The target is a helix-hairpin-helix domain-containing protein from Actinomycetes: MARPHERRQRRAEARRILDRDPALARELRIGRPDLPRQFDDGGLVDINHVPVAILATLPGFTPELAERVARSRDEHHGFAFVQELEVYANLPGGLADELAERLVFLR

The starting binder is a nanobody (VHH): QVQLVESGGGLVQAGGSLRLSCAASGFSISSYAMWWYRQAPGKEREWVAAIWKDGSATWYADSVKGRFTISRDNAKNTVYLQMNSLKPEDTAVYYCNVLIWDPDGDLYQYWGQGTQVTVSA

The predicted pose of the binder on its target:
Amino acid sequence: MARPHERRQRRAEARRILDRDPALARELRIGRPDLPRQFDDGGLVDINHVPVAILATLPGFTPELAERVARSRDEHHGFAFVQELEVYANLPGGLADELAERLVFLR
Amino acid sequence: QVQLVESGGGLVQAGGSLRLSCAASGFSISSYAMWWYRQAPGKEREWVAAIWKDGSATWYADSVKGRFTISRDNAKNTVYLQMNSLKPEDTAVYYCNVLIWDPDGDLYQYWGQGTQVTVSA
């Protein structure tokens, strides 16, 4: 199973869709593993819209960190990129970089 | 092979209670958060409740807070949804779900087949 290369390619395709056609990205539910969908985005997570329970499943997250991120995204009306997430939610060092490949930031 | 099997659905009058079970096989639920979702006729599937891998945190959709309780028994590899004060609006197929991160950081989602809950007026 060529999962690593195929998953990376699917994530790249999903990111291209998000960049060029945000309405289609929403229709395909890119970044929404919590919703039923047919499009395989390679494992992306939209940090701005997934339920807090999904945030808690991210590598390195705890329930407490997930709740802090959820509050911060509400206060700041979402995050635009991973460093904004790191600063506003006070992520542990290095965690934002580990997650950057998997996160998207739909507005 | 990861498998989730829901049970405990049925017909109940408004105000009644049901307890759903989700028996997992092919993996240990002790390592993962577990979820319940539901899908009402003509509507999209929606998240209902979630529970952290050790049970120390639970989360609920606003529509069920105070009425539904998610719990887990890791020794039995089973998750439960206690549904009290049921309303006709709770009528749906209820699904158990797990998200599993593999070693490469990829996310895989697994669903059960669902169990029907019907709440009559």

The site spans both helices and loops of the target. The helices supply Arg7, Arg11, Ala53, Ala56, Thr57, Pro63, Glu67 and Arg102, while the loops add Pro33, Gly43, Val45, Leu58 and Pro59, among others. Numbering runs sequentially along each chain and follows no antibody scheme. Nothing here has been measured: every structure and outcome comes from a structure prediction model.

The first variant is Asp106Glu, in the nanobody's CDR3. The starting design has no reliably predicted pose, so Asp106 has no known partner. The ranking is essentially unchanged, and the starting design stays. The pose remains unresolved, suggesting that a longer side chain with the same charge does little here.

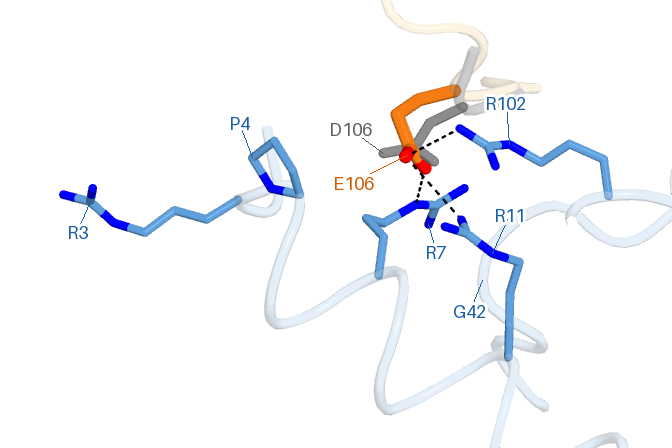
Asp106Glu near target Arg7, Arg11 and Arg102, with the old side chain in gray, the new one in orange and target residues in blue. Each close-up shows one of several predicted models, with close polar atoms joined by dashes; the text goes by what most predictions agree on, which may be fewer bonds.

Gly105Leu/Asp106Asn changes adjacent CDR3 residues, again with no earlier contacts to go on. It brings a large predicted gain and becomes the best design so far. A defined pose appears: Leu105 lies against target Pro59 and Arg102, its backbone hydrogen bonding to that arginine, while Asn106 hydrogen bonds to target Arg11. Leucine plausibly supplies a nonpolar anchor that glycine lacks, though the two replacements share the credit.

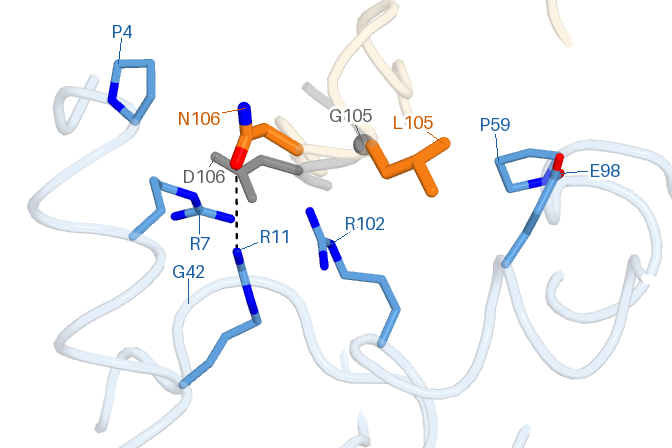
Gly105Leu/Asp106Asn with target Arg7, Arg11, Pro59, Glu98 and Arg102.

Trp101Phe alters a CDR3 residue that rests on target Val45, Thr57, Leu58, Pro59 and Arg102 and hydrogen bonds to the Thr57 backbone. The variant ranks far worse, and no dependable pose survives. Phenylalanine is aromatic, but it is smaller and lacks the indole NH, so it probably can neither fill this space nor make the bond.

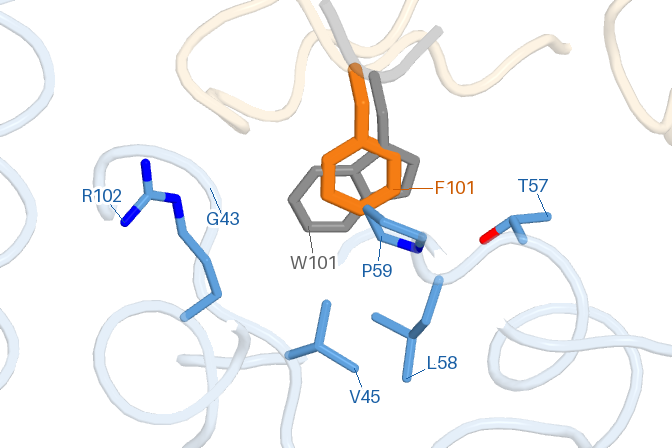
Trp101Phe among target Val45, Thr57, Leu58, Pro59 and Arg102.

Next comes Leu105Ile/Leu107Gln. Leu105 sits on target Pro59 and Arg102, while Leu107, also in CDR3, covers target Pro33 and Gly43 and hydrogen bonds through its backbone to Arg7. The result is a large predicted loss, with the binder no longer placed reliably. Altered branching at 105, added polarity at 107, or both could be responsible.

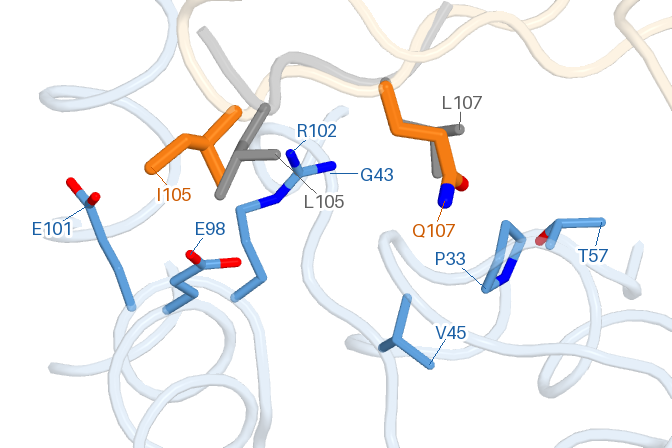
Leu105Ile/Leu107Gln with target Pro33, Gly43, Val45, Glu98 and Arg102.

Leu105Ile/Leu107Val replaces the same leucines, over target Pro59 and Pro33 respectively, and keeps both positions nonpolar. It ranks far worse than the best design so far and has no settled pose. Hydrophobicity alone seems insufficient: isoleucine and valine branch right beside the backbone, which changes their reach and the loop shapes they allow.

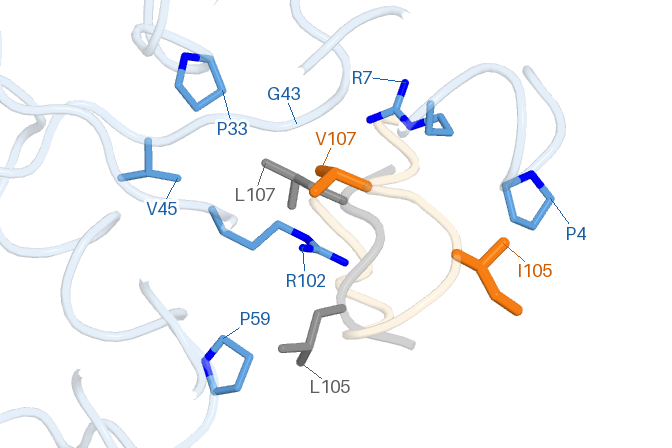
Leu105Ile/Leu107Val laid onto the earlier design's pose, with target Arg7, Pro33, Gly43, Pro59 and Arg102.

Trp59Tyr/Tyr108Val involves two loops. In CDR2, Trp59 lies across target Val52, Ala53, Ala56 and Pro63 and hydrogen bonds to Glu67; in CDR3, Tyr108 touches target Met1. A large predicted loss follows, and the pose becomes uncertain. Tyrosine may not reproduce the indole's coverage and bonding geometry, but the loss of the ring at 108 could also matter.

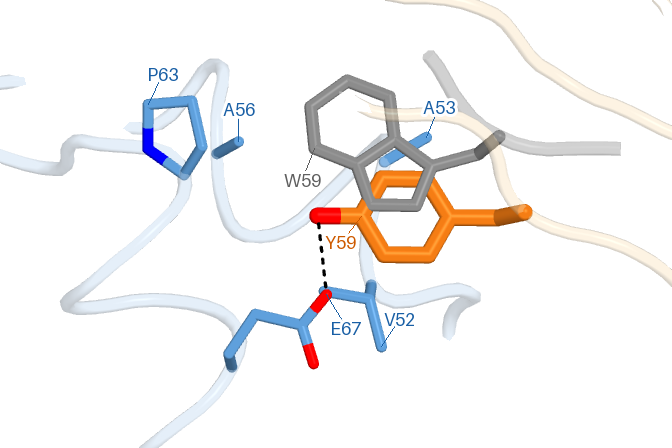
Trp59Tyr with target Val52, Ala53, Ala56, Pro63 and Glu67.

Leu107Ile swaps the leucine over target Pro33 and Gly43 for its isomer. This alone ranks far worse and leaves no trustworthy pose. Since size and hydrophobicity are essentially the same, shape is the likely cause. Branching near the backbone may spoil the packing or disturb the main-chain bond to target Arg7.

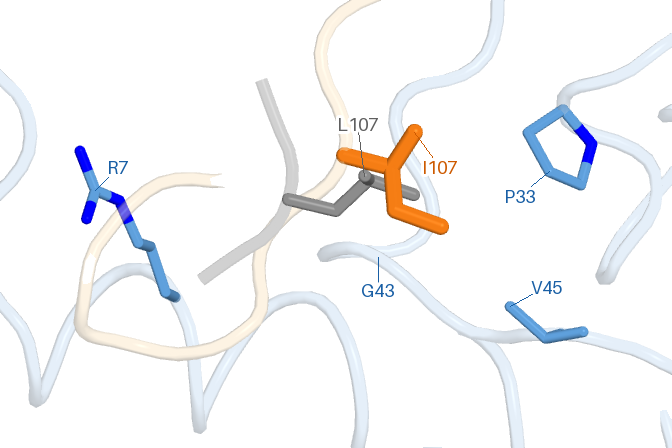
Leu107Ile beside target Arg7, Pro33, Gly43 and Val45.

In Ala57Gly/Trp101Ile, the binder's Ala57 in CDR2 touches target Pro63, and Trp101 spans the patch around target Thr57 and Pro59. The predicted loss is large, and the complex cannot be placed with confidence. As with phenylalanine, losing the indole at 101 is a plausible cause, although the missing methyl at 57 may contribute.

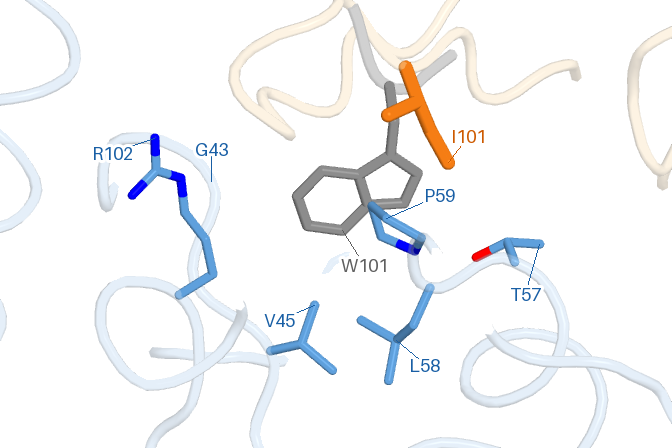
Trp101Ile laid onto the earlier design's pose, with target Val45, Thr57, Leu58, Pro59 and Arg102.

Trp52Phe/Leu107Ile shrinks a CDR2 ring that contacts target Ala56 and Pro63 and replaces the leucine over target Pro33 and Gly43. The pair ranks far worse, again without a clear pose. Leu107Ile does that on its own, so this says little about phenylalanine at 52 beyond its failure to compensate.

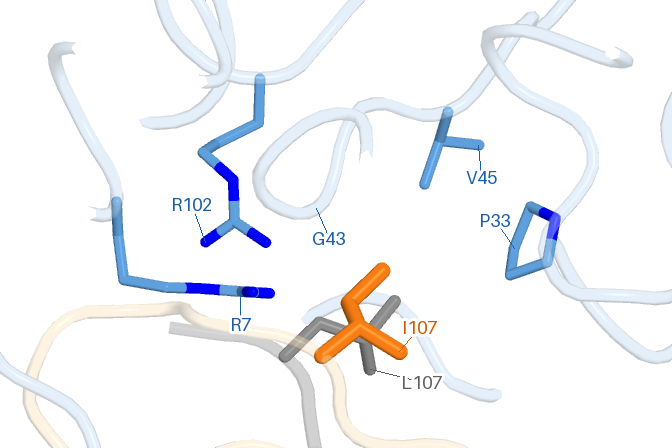
Leu107Ile with target Arg7, Pro33, Gly43, Val45 and Arg102.

Trp59Met/Tyr110Ser removes the indole bonded to target Glu67 and a CDR3 tyrosine that touches target Met1. It produces a large predicted loss and no firm pose. Methionine offers neither a flat face nor a hydrogen bond donor. Both variants at 59 hint that tryptophan matters there, but each carries a second replacement.

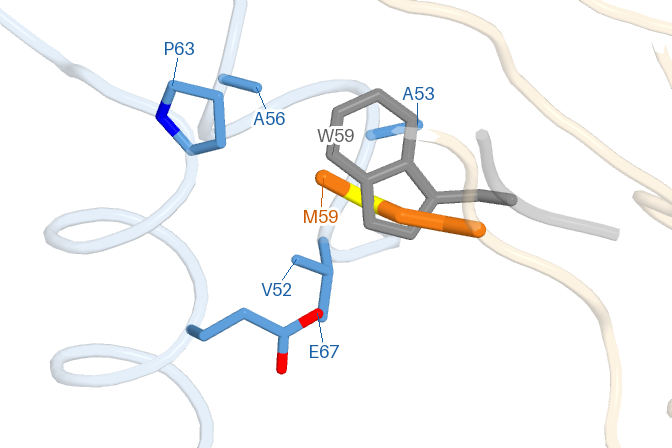
Trp59Met with target Val52, Ala53, Ala56, Pro63 and Glu67.

Leu105Tyr/Tyr110Leu exchanges residue types between the position on target Pro59 and Arg102 and the one on target Met1. This variant ranks worse, so the design with Gly105Leu/Asp106Asn remains in place. Tyr105 only grazes Arg102, and Leu110 keeps no consistent contact. The rigid ring probably fits less well than leucine, though the lost Met1 contact may also count.

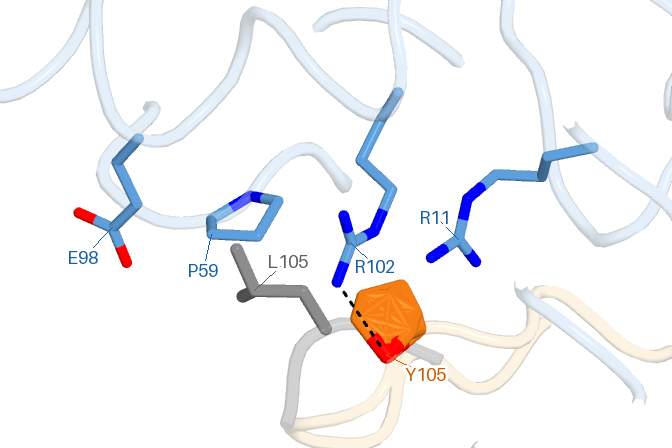
Leu105Tyr near target Arg11, Pro59, Glu98 and Arg102.

Ala33Ile/Asp104Asn changes a CDR1 alanine that just brushes target Thr57 and a CDR3 aspartate whose backbone hydrogen bonds to target Arg102. The predicted gain is large, making this the best design so far. Ile33 now nestles against target Ala56 and Thr57, Asn104 keeps the backbone bond, and Trp101 gains a further hydrogen bond to Thr57. The larger side chain probably fills a gap against the helix, but removing the charge at 104 may help too.

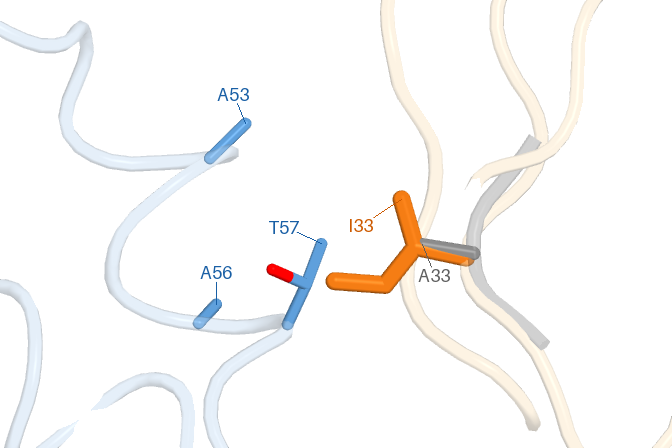
Ala33Ile facing target Ala53, Ala56 and Thr57.

On this new background, Leu107Gln puts an amide in place of the leucine that covers target Pro33 and Gly43 and bonds through its backbone to Arg7. It ranks far worse. Gln107 scarcely reaches any of them, and Trp101 loses its added bond to target Thr57. A polar tip seems poorly suited to a proline and glycine surface, and the effect appears to spread along CDR3.

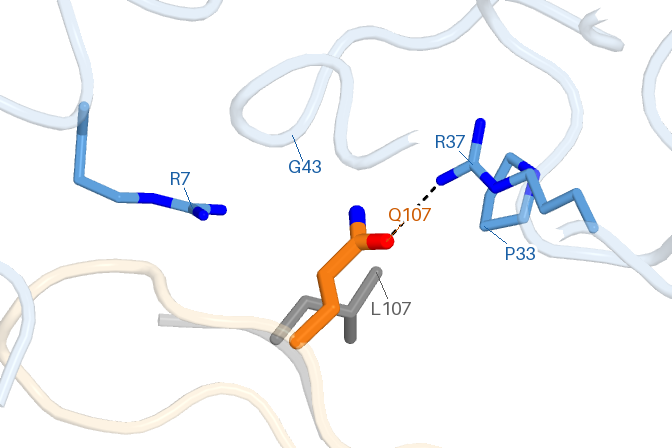
Leu107Gln with the old binder laid onto the new pose, near target Arg7, Pro33 and Gly43.

Leu107Pro puts a ring at the same position, over target Pro33 and Gly43. Here too the predicted loss is large. Pro107 keeps the Arg7 bond and the Gly43 contact but misses Pro33, while Trp101 loses its packing on target Val45 and Thr57 and its added hydrogen bond. New contacts, from binder Trp35 and Leu99 to target Thr57 and from Tyr108 to target Arg7, do not make up for this. Proline likely reaches too short a distance and reshapes the loop.

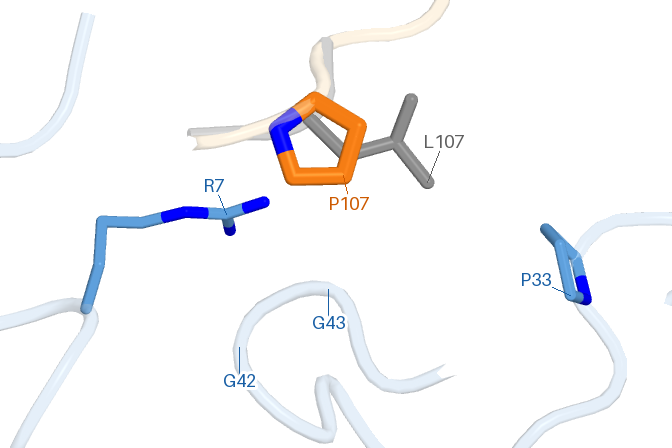
Leu107Pro with target Arg7, Pro33, Gly42 and Gly43.

Pro103Gly replaces a CDR3 residue that has no persistent contact with the target. The variant ranks better and is carried forward as the best design so far. Gly103 makes no lasting contact either, but Tyr108 now leans on target Arg7. The contacts explain little here; a freer backbone may let the loop settle more comfortably.

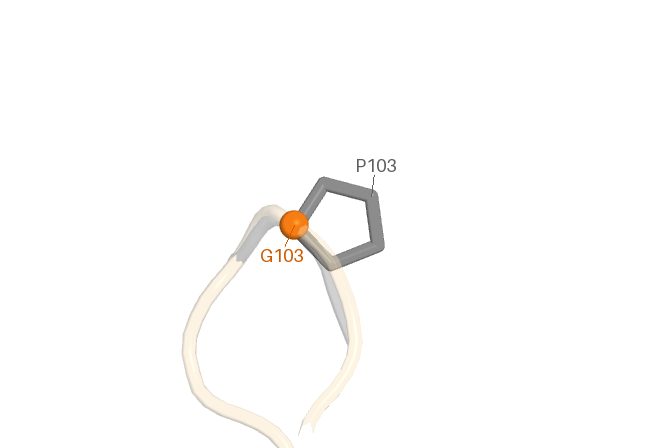
Pro103Gly, with no target residue close enough to be drawn.

Trp52Asp/Leu99Ala changes the CDR2 tryptophan on target Ala56, Thr62 and Pro63 and the binder's CDR3 leucine on target Thr57. It ranks far worse, and the nanobody adopts a different pose. Asp52 has no stable partner, and Ala99 only skims target Ala53 and Ile54. Stripping nonpolar bulk from both positions probably undermines the hold on this helical face, though their shares cannot be separated.

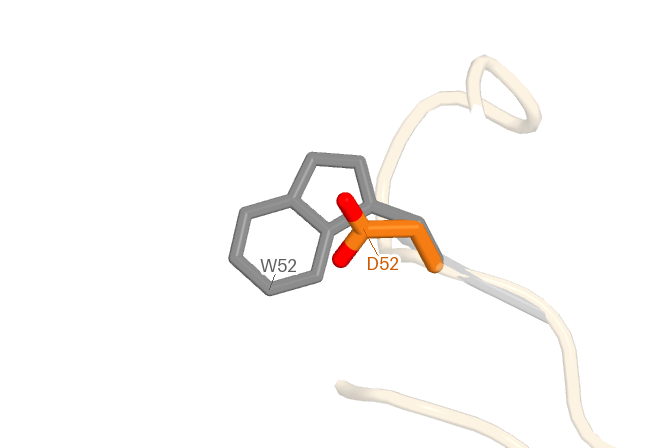
Trp52Asp with the old binder laid onto the new pose and no target residue close enough to be drawn.

Trp101Met replaces the indole that lies on target Val45, Thr57, Leu58, Pro59 and Arg102 and hydrogen bonds to Thr57. The outcome is a large predicted loss. Met101 retains only packing on Thr57 and Pro59, and Leu107 slips off target Gly43. Together with phenylalanine and isoleucine, this suggests that the position needs tryptophan's breadth and its NH.

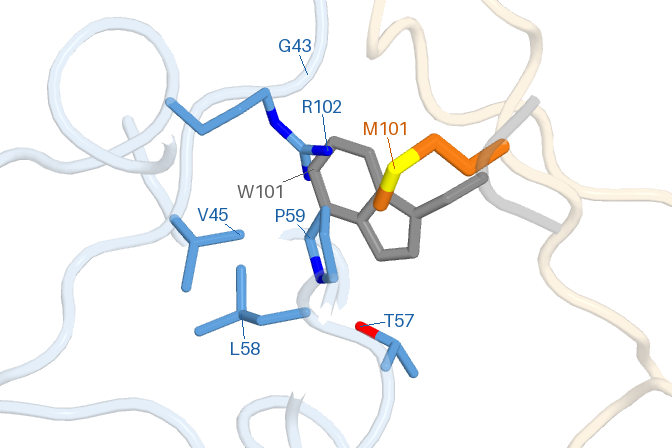
Trp101Met among target Gly43, Val45, Thr57, Leu58, Pro59 and Arg102.

Leu105Ile, now on its own, alters the leucine that touches target Pro59, Glu98 and Arg102 and bonds through its backbone to Arg102. It ranks far worse. Ile105 gives up those contacts for a backbone bond to target Arg11. Asn104 moves onto target Pro59, Asn106 bonds to Arg11 and Tyr108 to the target's Ala2 backbone, but Trp47 leaves target Pro51 and Trp101 loses its added Thr57 bond. The altered branching seems to push the loop into a less favorable arrangement.

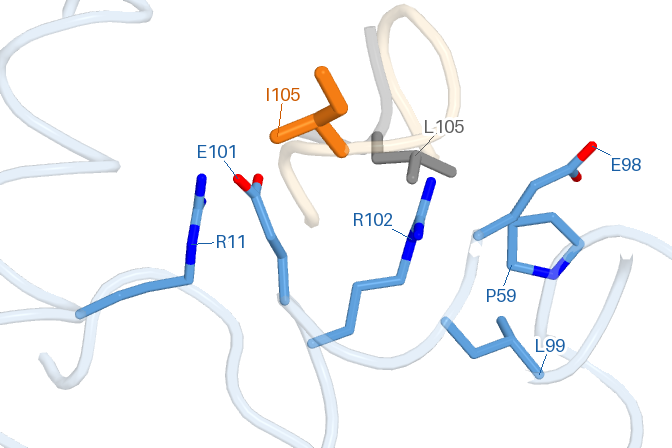
Leu105Ile near target Arg11, Pro59, Glu98 and Arg102.

The best design overall carries Ala33Ile/Pro103Gly/Asp104Asn/Gly105Leu/Asp106Asn. It ranks far better than the start and has a confidently predicted interface: QVQLVESGGGLVQAGGSLRLSCAASGFSISSYIMWWYRQAPGKEREWVAAIWKDGSATWYADSVKGRFTISRDNAKNTVYLQMNSLKPEDTAVYYCNVLIWDGNLNLYQYWGQGTQVTVSA

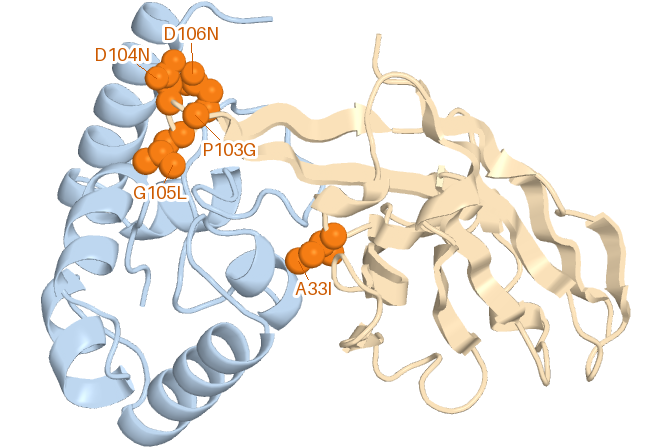
The whole final complex, with the target in pale blue, the binder in pale orange and the side chains that differ from the start as orange spheres.

For this target, the predictions favor a CDR3 built on three closely fitted side chains. Position 101 wants tryptophan, spread from target Val45 to Pro59 and hydrogen bonded to Thr57. Position 105 wants leucine against target Pro59 and Arg102, and 107 wants leucine over target Pro33 and Gly43. Backbone bonds from this loop to target Arg102 and Arg7 complete the fit. Flexible glycine is preferred to proline at 103, and neutral asparagines at 104 and 106 accompany the gains, although neither is tested alone.

The target's helical face around Ala53, Ala56, Thr57 and Pro63 appears to favor nonpolar bulk from binder Ile33, Trp52, Trp59 and Leu99, with Trp59 also bonding to target Glu67. That evidence comes from paired replacements and is less certain. Binder Trp35, Trp47 and Glu44, which forms a salt bridge with target Arg29, also make contact but are never varied.

The predictions argue against smaller side chains at 101, isoleucine at 105 or 107, and glutamine or proline at 107. Even the conservative swap of leucine for isoleucine brings a large predicted loss, so a binder here should match the target's shape as well as its chemistry.